Designing a minibinder against a pentapeptide repeat protein

The binder covered a surface made mostly of loops, where aromatic and aliphatic side chains lay among polar ones, together with a stretch at the target's C-terminus. The target was a pentapeptide repeat protein from Cyanophyceae, possibly a single domain of it.

Target sequence: MTGADLFGASLISASLSDAILRDANLFSANLTWTACHRTDFTGATLNHMNASSASFTNATLNFFEYAILIFANFERAVGKLSLRSQSNLLWNTTMPDGTVEKGPYIRN

Starting minibinder, 89 residues: SDELFDIELNPEGLEVLIRFIEDAADILNEYRDDLSEEDKKAAKEVMSAAREAEKKGNDPSALKKVSKKTLDRFFEAFRKALEKKRAEQ

Modelled complex:
Amino acid sequence: MTGADLFGASLISASLSDAILRDANLFSANLTWTACHRTDFTGATLNHMNASSASFTNATLNFFEYAILIFANFERAVGKLSLRSQSNLLWNTTMPDGTVEKGPYIRN
Amino acid sequence: SDELFDIELNPEGLEVLIRFIEDAADILNEYRDDLSEEDKKAAKEVMSAAREAEKKGNDPSALKKVSKKTLDRFFEAFRKALEKKRAEQ
């Protein structure tokens, strides 16, 4: 799935656990309730996505920008961990260190 | 921050918030029969403010007038509706 074109794709309730999505285009994709456990997003475009209630536990992240990350779980994620910047919406979001951003939180 | 809302309403943050409100409103409308009257009132107020902000070129003024209590109620109503939608899938 390296370099996959998933622009605006609906992946609601999908399982992408253990997937390799390096350099994939997930711009505006909807990952509501998606399982992304140990998924490799190195170099992926994750902007403008809806990741409500998605799980990214142990995933390798690229930058999220302008994303809806409410109820998402990033526990033990690695890579680009700057979730509290670039205008992402956080609310009850589990951060990589296991703490919870109660939110609602949006900062540039 | 220990505040209930830590939302920066610069142009970038406002765009994300409006997009979320519009998406959330669709789900809330889908489950409107399960909403309390207080939830419906909060949803109407938040949606009206988001529409006004968007109409004026992403001017945050209307959204800044929405109380933190009303915004919190909106988010909580959405959480409940989303959980119900999940259970139906």

All structures and effects on binding were computed, not measured.

At the start, the binder's N-terminal loop ran along target residues Pro104 to Asn108. Its helix 1 lay over target His48, Tyr66, Ile68, Ile70 and Leu89, and its helix 4 reached target Trp33, Phe71 and Trp91. Each step made one or more replacements in the working design, meaning the best binder so far, and was compared with it.

Step 1. Gln89Trp changed the binder's last residue, which had hydrogen-bonded to target Ser13 and rested on target Trp33. Predicted binding stayed about the same, and the replacement was not kept. The tryptophan touched target Ile12 instead, apparently an even trade.

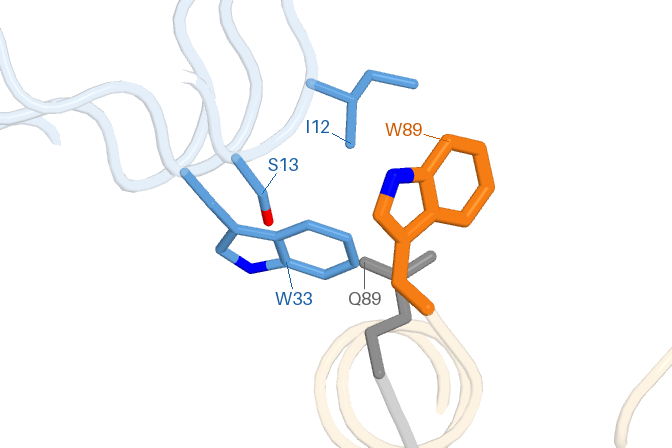
Gln89Trp near target Ile12, Ser13 and Trp33, with the old side chain gray, the new one orange and target residues blue. Throughout, dashed lines are the polar contacts of just the one model drawn; the text counts only contacts that most of the models share.

Step 2. Phe75Met replaced a helix 4 ring that had lain against target Trp91 and Pro104. It was expected to help and entered the working design. Methionine touched target Ile70, Phe71 and Trp91, and helix 1 gained hydrophobic contacts, although the N-terminal loop lost some hydrogen bonding. A flexible side chain may have let both helices settle more closely.

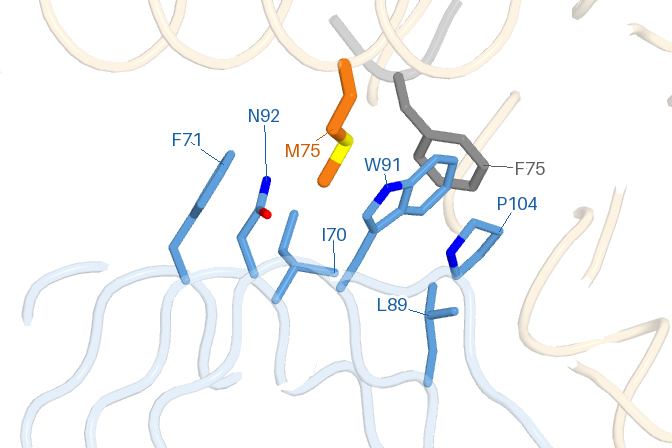
Phe75Met with target Ile70, Phe71, Trp91 and Pro104.

Step 3. Ile7Ala shortened a loop residue that had touched target Ile106. The replacement was expected to help and was carried forward. Alanine made no lasting contact, but binder Phe5 moved from target Pro104 to Ile106, and the backbone of binder Glu8 hydrogen-bonded to target Asn108. The benefit perhaps came from this rearrangement of the loop.

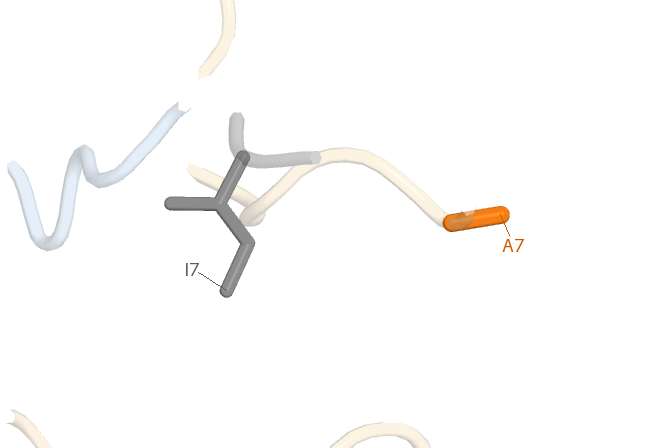
Ile7Ala, with the old binder overlaid on the new pose and no target residue near enough to draw.

Step 4. Arg86His altered a helix 4 residue lying against target Trp33. Little change in binding was expected, so arginine stayed. Histidine met the same ring, suggesting that either flat, nitrogen-containing group could serve there.

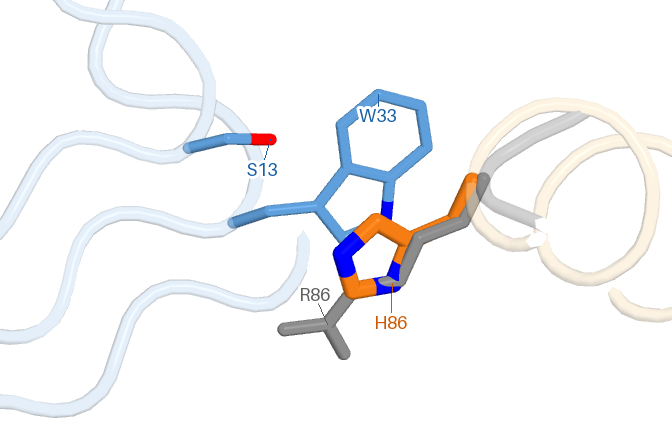
Arg86His beside target Ser13 and Trp33.

Step 5. Phe78Lys put a charge in helix 4 where a ring had contacted target Ile70 and Phe71. It was expected to hurt greatly and was dropped. Lysine only grazed target Ile70 and no longer met Phe71. Its charged tip probably favored water over this nonpolar patch.

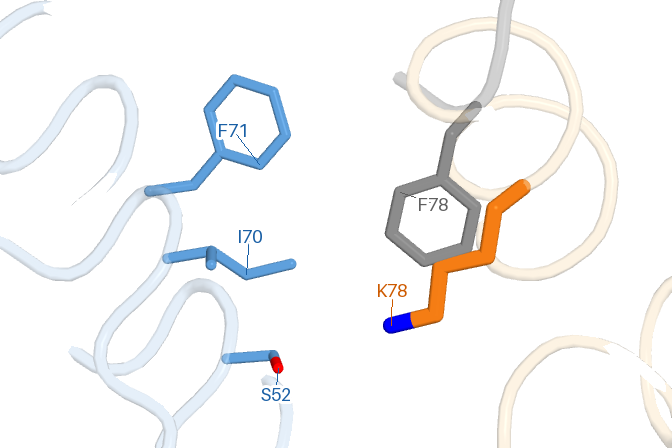
Phe78Lys with target Ser52, Ile70 and Phe71.

Step 6. Val16Asp changed a helix 1 residue seated against target Tyr66 and Ile106. This was expected to hurt severely, and valine was retained. The binder could not be placed reliably, so its new contacts were unknown. A likely cause was the cost of stripping water from a carboxylate in a hydrophobic site.

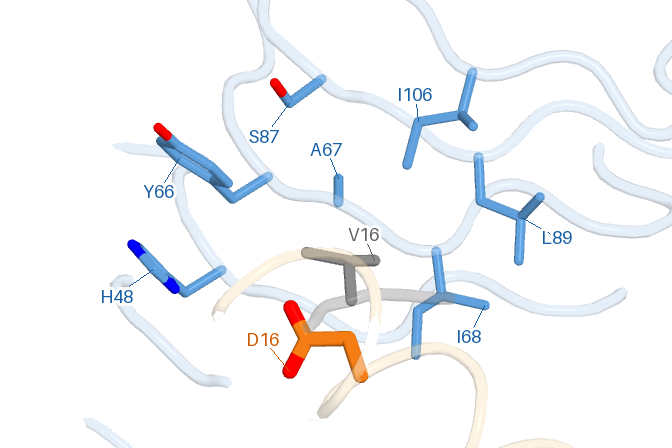
Val16Asp among target Tyr66, Ala67, Ile68, Leu89 and Ile106.

Step 7. Phe5Val, Val16Phe, Arg79Pro and Arg86Leu came together. On the target, the loop's Phe5 had touched Ile106, helix 1's Val16 had touched Tyr66 and Ile106, and helix 4's Arg79 and Arg86 had touched Phe71 and Trp33, respectively. The set was expected to hurt greatly and was discarded. No trustworthy complex emerged. Proline could have disrupted helix 4 and phenylalanine could have crowded helix 1, but their effects were not separated.

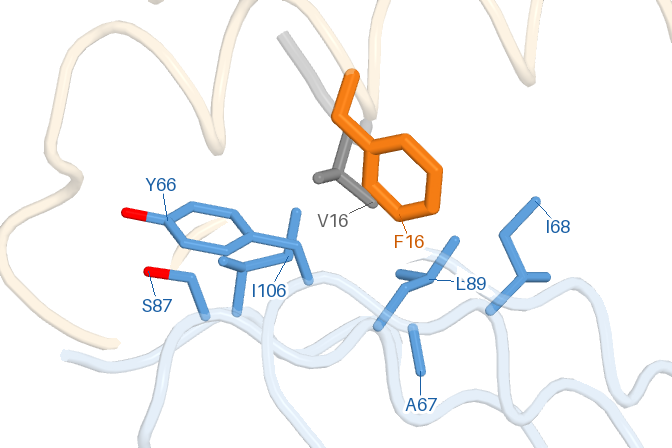
Val16Phe with target Tyr66, Ile68, Leu89 and Ile106.

Step 8. Asn10His, Phe20Asp, Met75Leu and Arg79Ile were combined. The binder's loop residue Asn10 had hydrogen-bonded to target Tyr66 and Asn108, and its Phe20, in helix 1, had covered target Ile68, Ile70, Leu89 and Trp91. Its Met75 had met target Ile70, Phe71 and Trp91, and its Arg79 target Phe71. The combination was expected to hurt badly and was set aside. The binder's placement became uncertain. Burying a charge at position 20 was a plausible cause, though not an isolated one.

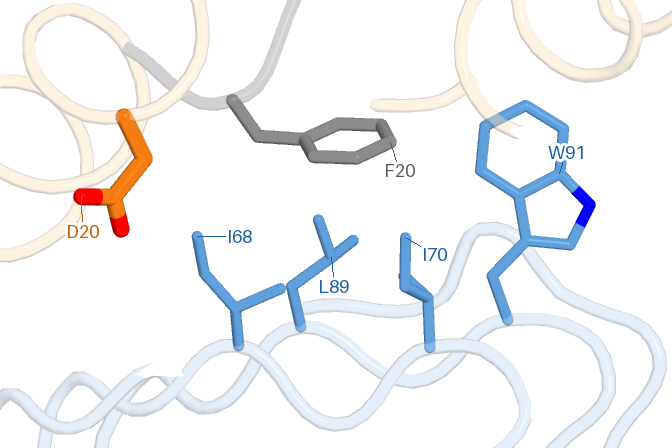
Phe20Asp with target Ile68, Ile70, Leu89 and Trp91.

Step 9. Arg86Met returned to the helix 4 contact with target Trp33. It was expected to hurt, so arginine remained. Methionine kept that contact and added target Ile12, while the binder's N-terminal loop lost some packing against target Ile106 and Arg107. Since histidine had been tolerated, the position may have preferred a flat, polar group.

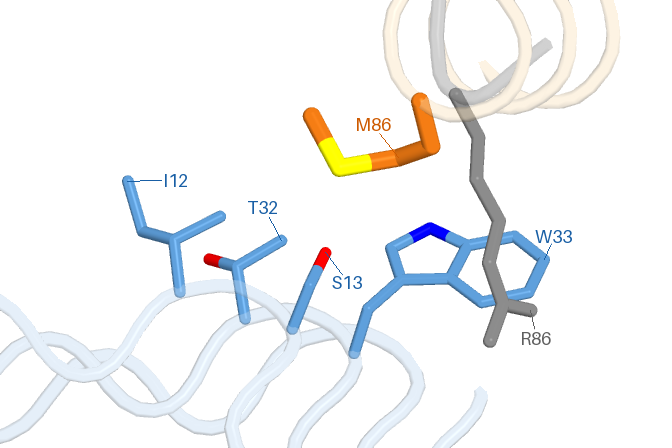
Arg86Met near target Ile12, Ser13, Thr32 and Trp33.

Step 10. Asp6Glu lengthened an acidic loop residue that had leaned on target Arg107. It was expected neither to help nor to hurt and was not adopted. Glutamate had no stable target contact, which suggested that the old one contributed little in this design.

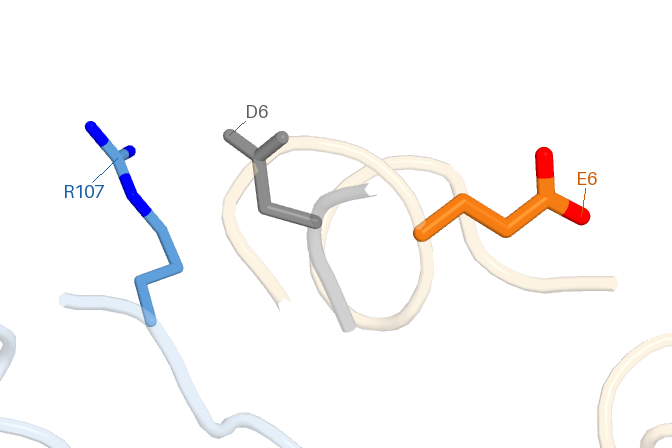
Asp6Glu beside target Arg107.

Step 11. Ala7Ile, Glu12Gln, Asp23Leu and Phe78Leu were made at once. Binder Ala7 in the loop and Asp23 in helix 1 had lacked lasting target contacts. Binder Glu12, also in helix 1, had hydrogen-bonded to target His48 and touched target Tyr66, while binder Phe78 had met target Ile70 and Phe71. The set was expected to help greatly, and all four entered the working design. On the target, the new isoleucine reached Pro104, glutamine kept Tyr66, the leucine at 23 brushed Asn50 and Ser52, and the leucine at 78 touched Phe71. Binder Asp6 and Glu8 also gained backbone hydrogen bonds with target Ile106. This strand-like pairing may have contributed, but the step alone could not assign credit.

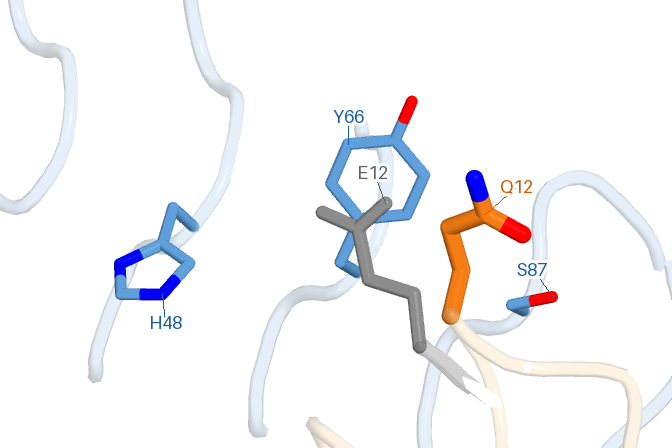
Glu12Gln with target His48, Tyr66 and Ser87.

Step 12. Leu78Phe restored the original helix 4 ring where leucine had touched target Phe71. The reversal was expected to hurt greatly, so leucine stayed. Phenylalanine still met target Phe71, but the N-terminal loop's contacts shifted, and binder Glu8 lost its salt bridge to target Arg107. This isolated leucine as important in this design, perhaps because a smaller nonpolar side chain seated the binder better.

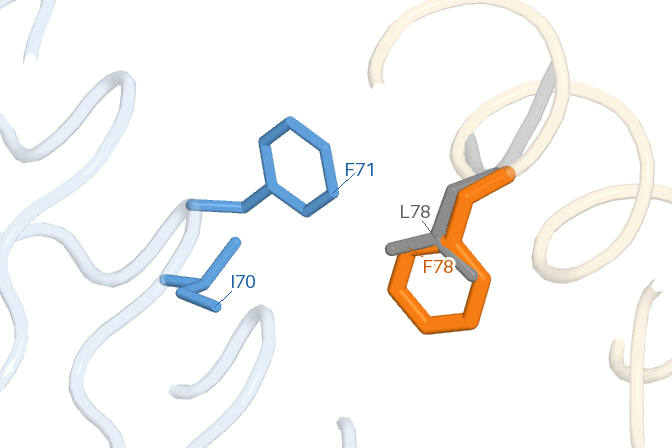
Leu78Phe beside target Ile70 and Phe71.

Step 13. Leu23Thr replaced the helix 1 residue that had lightly brushed target Asn50 and Ser52. It was expected to hurt markedly and was rejected. Threonine held no target contact, and the binder's N-terminal loop lost interactions with target Ser87, Pro104 and Arg107. Leucine's faint contacts did not explain so large an effect; threonine's lower helix propensity may have mattered.

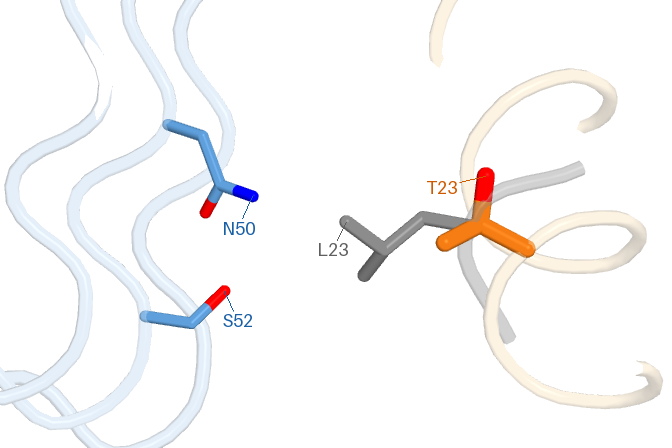
Leu23Thr near target Asn50 and Ser52.

Step 14. Gln12Leu removed a helix 1 amide that had rested on target Tyr66. Binding was expected to be much the same, and glutamine was kept. Leucine lay on the same ring, so the contact apparently did not require a polar tip.

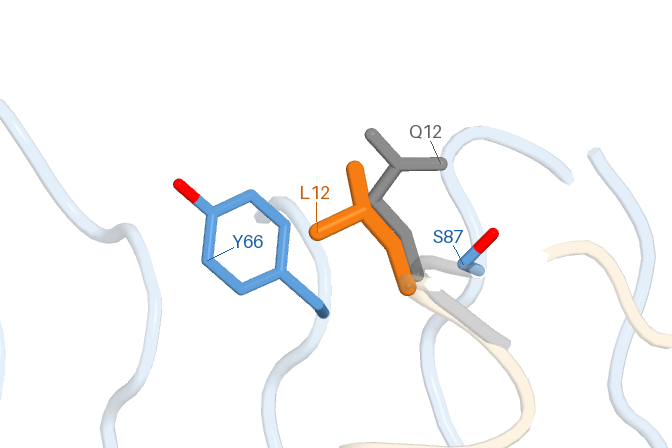
Gln12Leu with target Tyr66 and Ser87.

Step 15. Val16Phe, now alone, enlarged a helix 1 residue nestled among target Tyr66, Ala67, Ile68 and Leu89. It was expected to hurt greatly and was dropped. The ring exchanged target Leu89 for Ile106, the N-terminal loop lost contacts, and binder Lys68 approached the like-charged target Lys102. Taken with the aspartate result, this suggested a site suited to a small nonpolar residue.

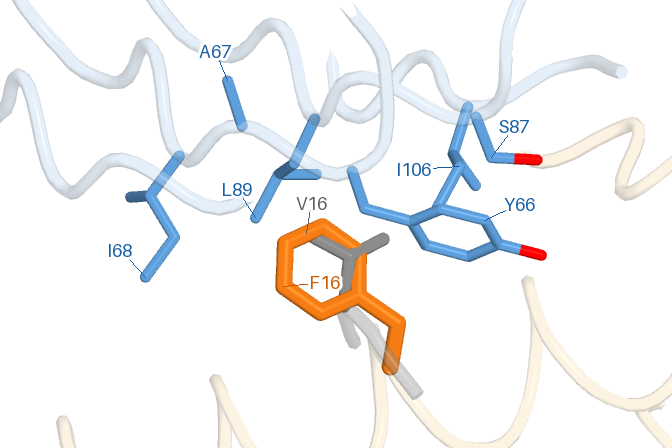
Val16Phe among target Tyr66, Ala67, Ile68, Leu89 and Ile106.

Step 16. Asp6Glu recurred, this time with the loop aspartate touching target Tyr105 and Arg107, forming a salt bridge to the latter and pairing with the backbone of target Ile106. No real change in binding was expected, and aspartate remained. Glutamate kept the tyrosine contact, backbone bond and salt bridge, so side-chain length seemed unimportant.

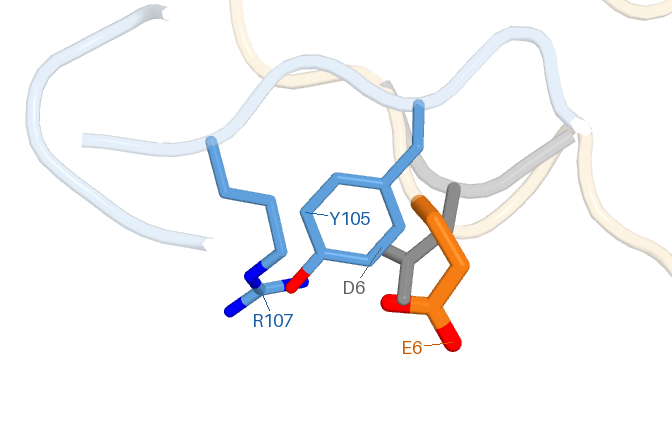
Asp6Glu with target Tyr105 and Arg107.

Step 17. Arg19Pro replaced a helix 1 arginine that had lain against target His48 and Ile68 and hydrogen-bonded to that histidine and the backbone of target Tyr66. It was expected to hurt severely and was discarded. Proline kept none of these contacts, and binder Asp6 lost interactions too. Lacking a backbone amide hydrogen, proline probably also distorted the helix.

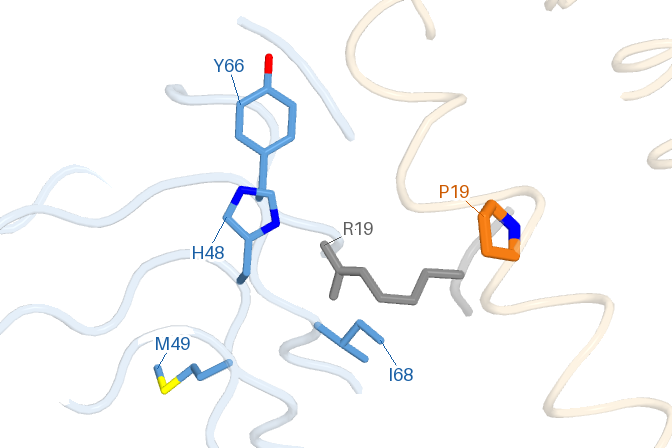
Arg19Pro near target His48, Met49, Tyr66 and Ile68.

Step 18. Arg79Lys exchanged basic residues where helix 4 had touched target Phe71. The expected effect was about neutral, leaving the working design unchanged. Lysine met the same ring, presumably because both side chains offered a long aliphatic stem.

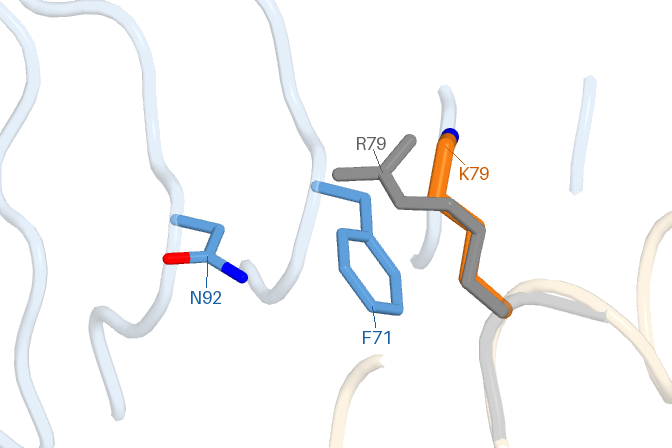
Arg79Lys beside target Phe71 and Asn92.

Step 19. Phe20Met replaced the helix 1 ring covering target Ile68, Ile70, Leu89 and Trp91. It was expected to hurt and was not kept. Methionine reached the same residues, while the N-terminal loop's contacts shifted. A broad, rigid ring probably filled this patch better than a thin, flexible chain.

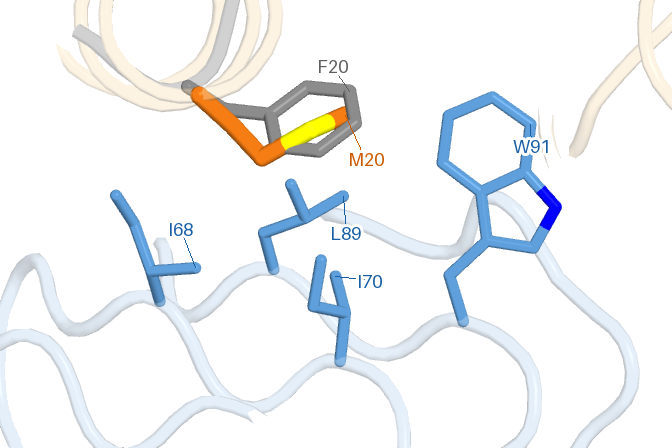
Phe20Met with target Ile68, Ile70, Leu89 and Trp91.

The best design overall came from step 11 and was predicted to bind far better than the start. It carried Glu12Gln, Asp23Leu, Phe75Met and Phe78Leu, with position 7 back at isoleucine.

Final sequence: SDELFDIELNPQGLEVLIRFIELAADILNEYRDDLSEEDKKAAKEVMSAAREAEKKGNDPSALKKVSKKTLDRFMEALRKALEKKRAEQ

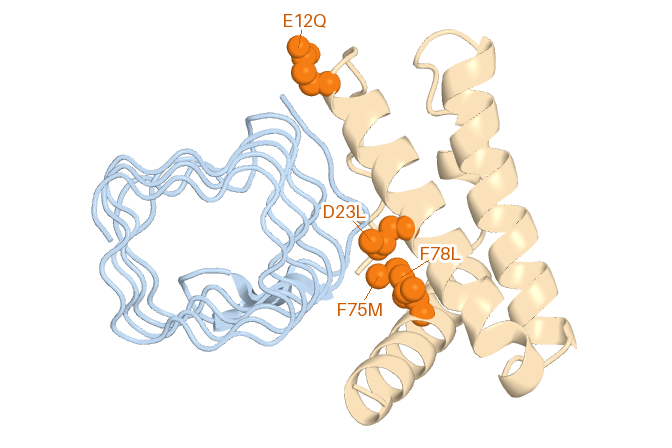
The final complex, with the target pale blue, the binder pale orange and side chains that differ from the start as orange spheres.

Against this target, the predictions favored nonpolar side chains of the proper size over target Ile68, Ile70, Phe71, Leu89 and Trp91. On the binder, that meant a small valine at 16, an aromatic ring at 20, a flexible methionine at 75 and leucine rather than phenylalanine at 78. Leucine was also favored over threonine at 23, despite little direct contact. Around this core, binder Arg19 supplied hydrogen bonds to target His48 and Tyr66, and the acidic residues at binder positions 6 and 8 paired with the backbone of target Ile106 and the charge of target Arg107.

Binder positions 6, 12, 79 and 89 tolerated the single replacements tried, and 86 accepted histidine but not methionine. The predictions argued against charge at 16 or 78, and probably at 20, against aromatic bulk at 16 or 78, and against proline in an interface helix.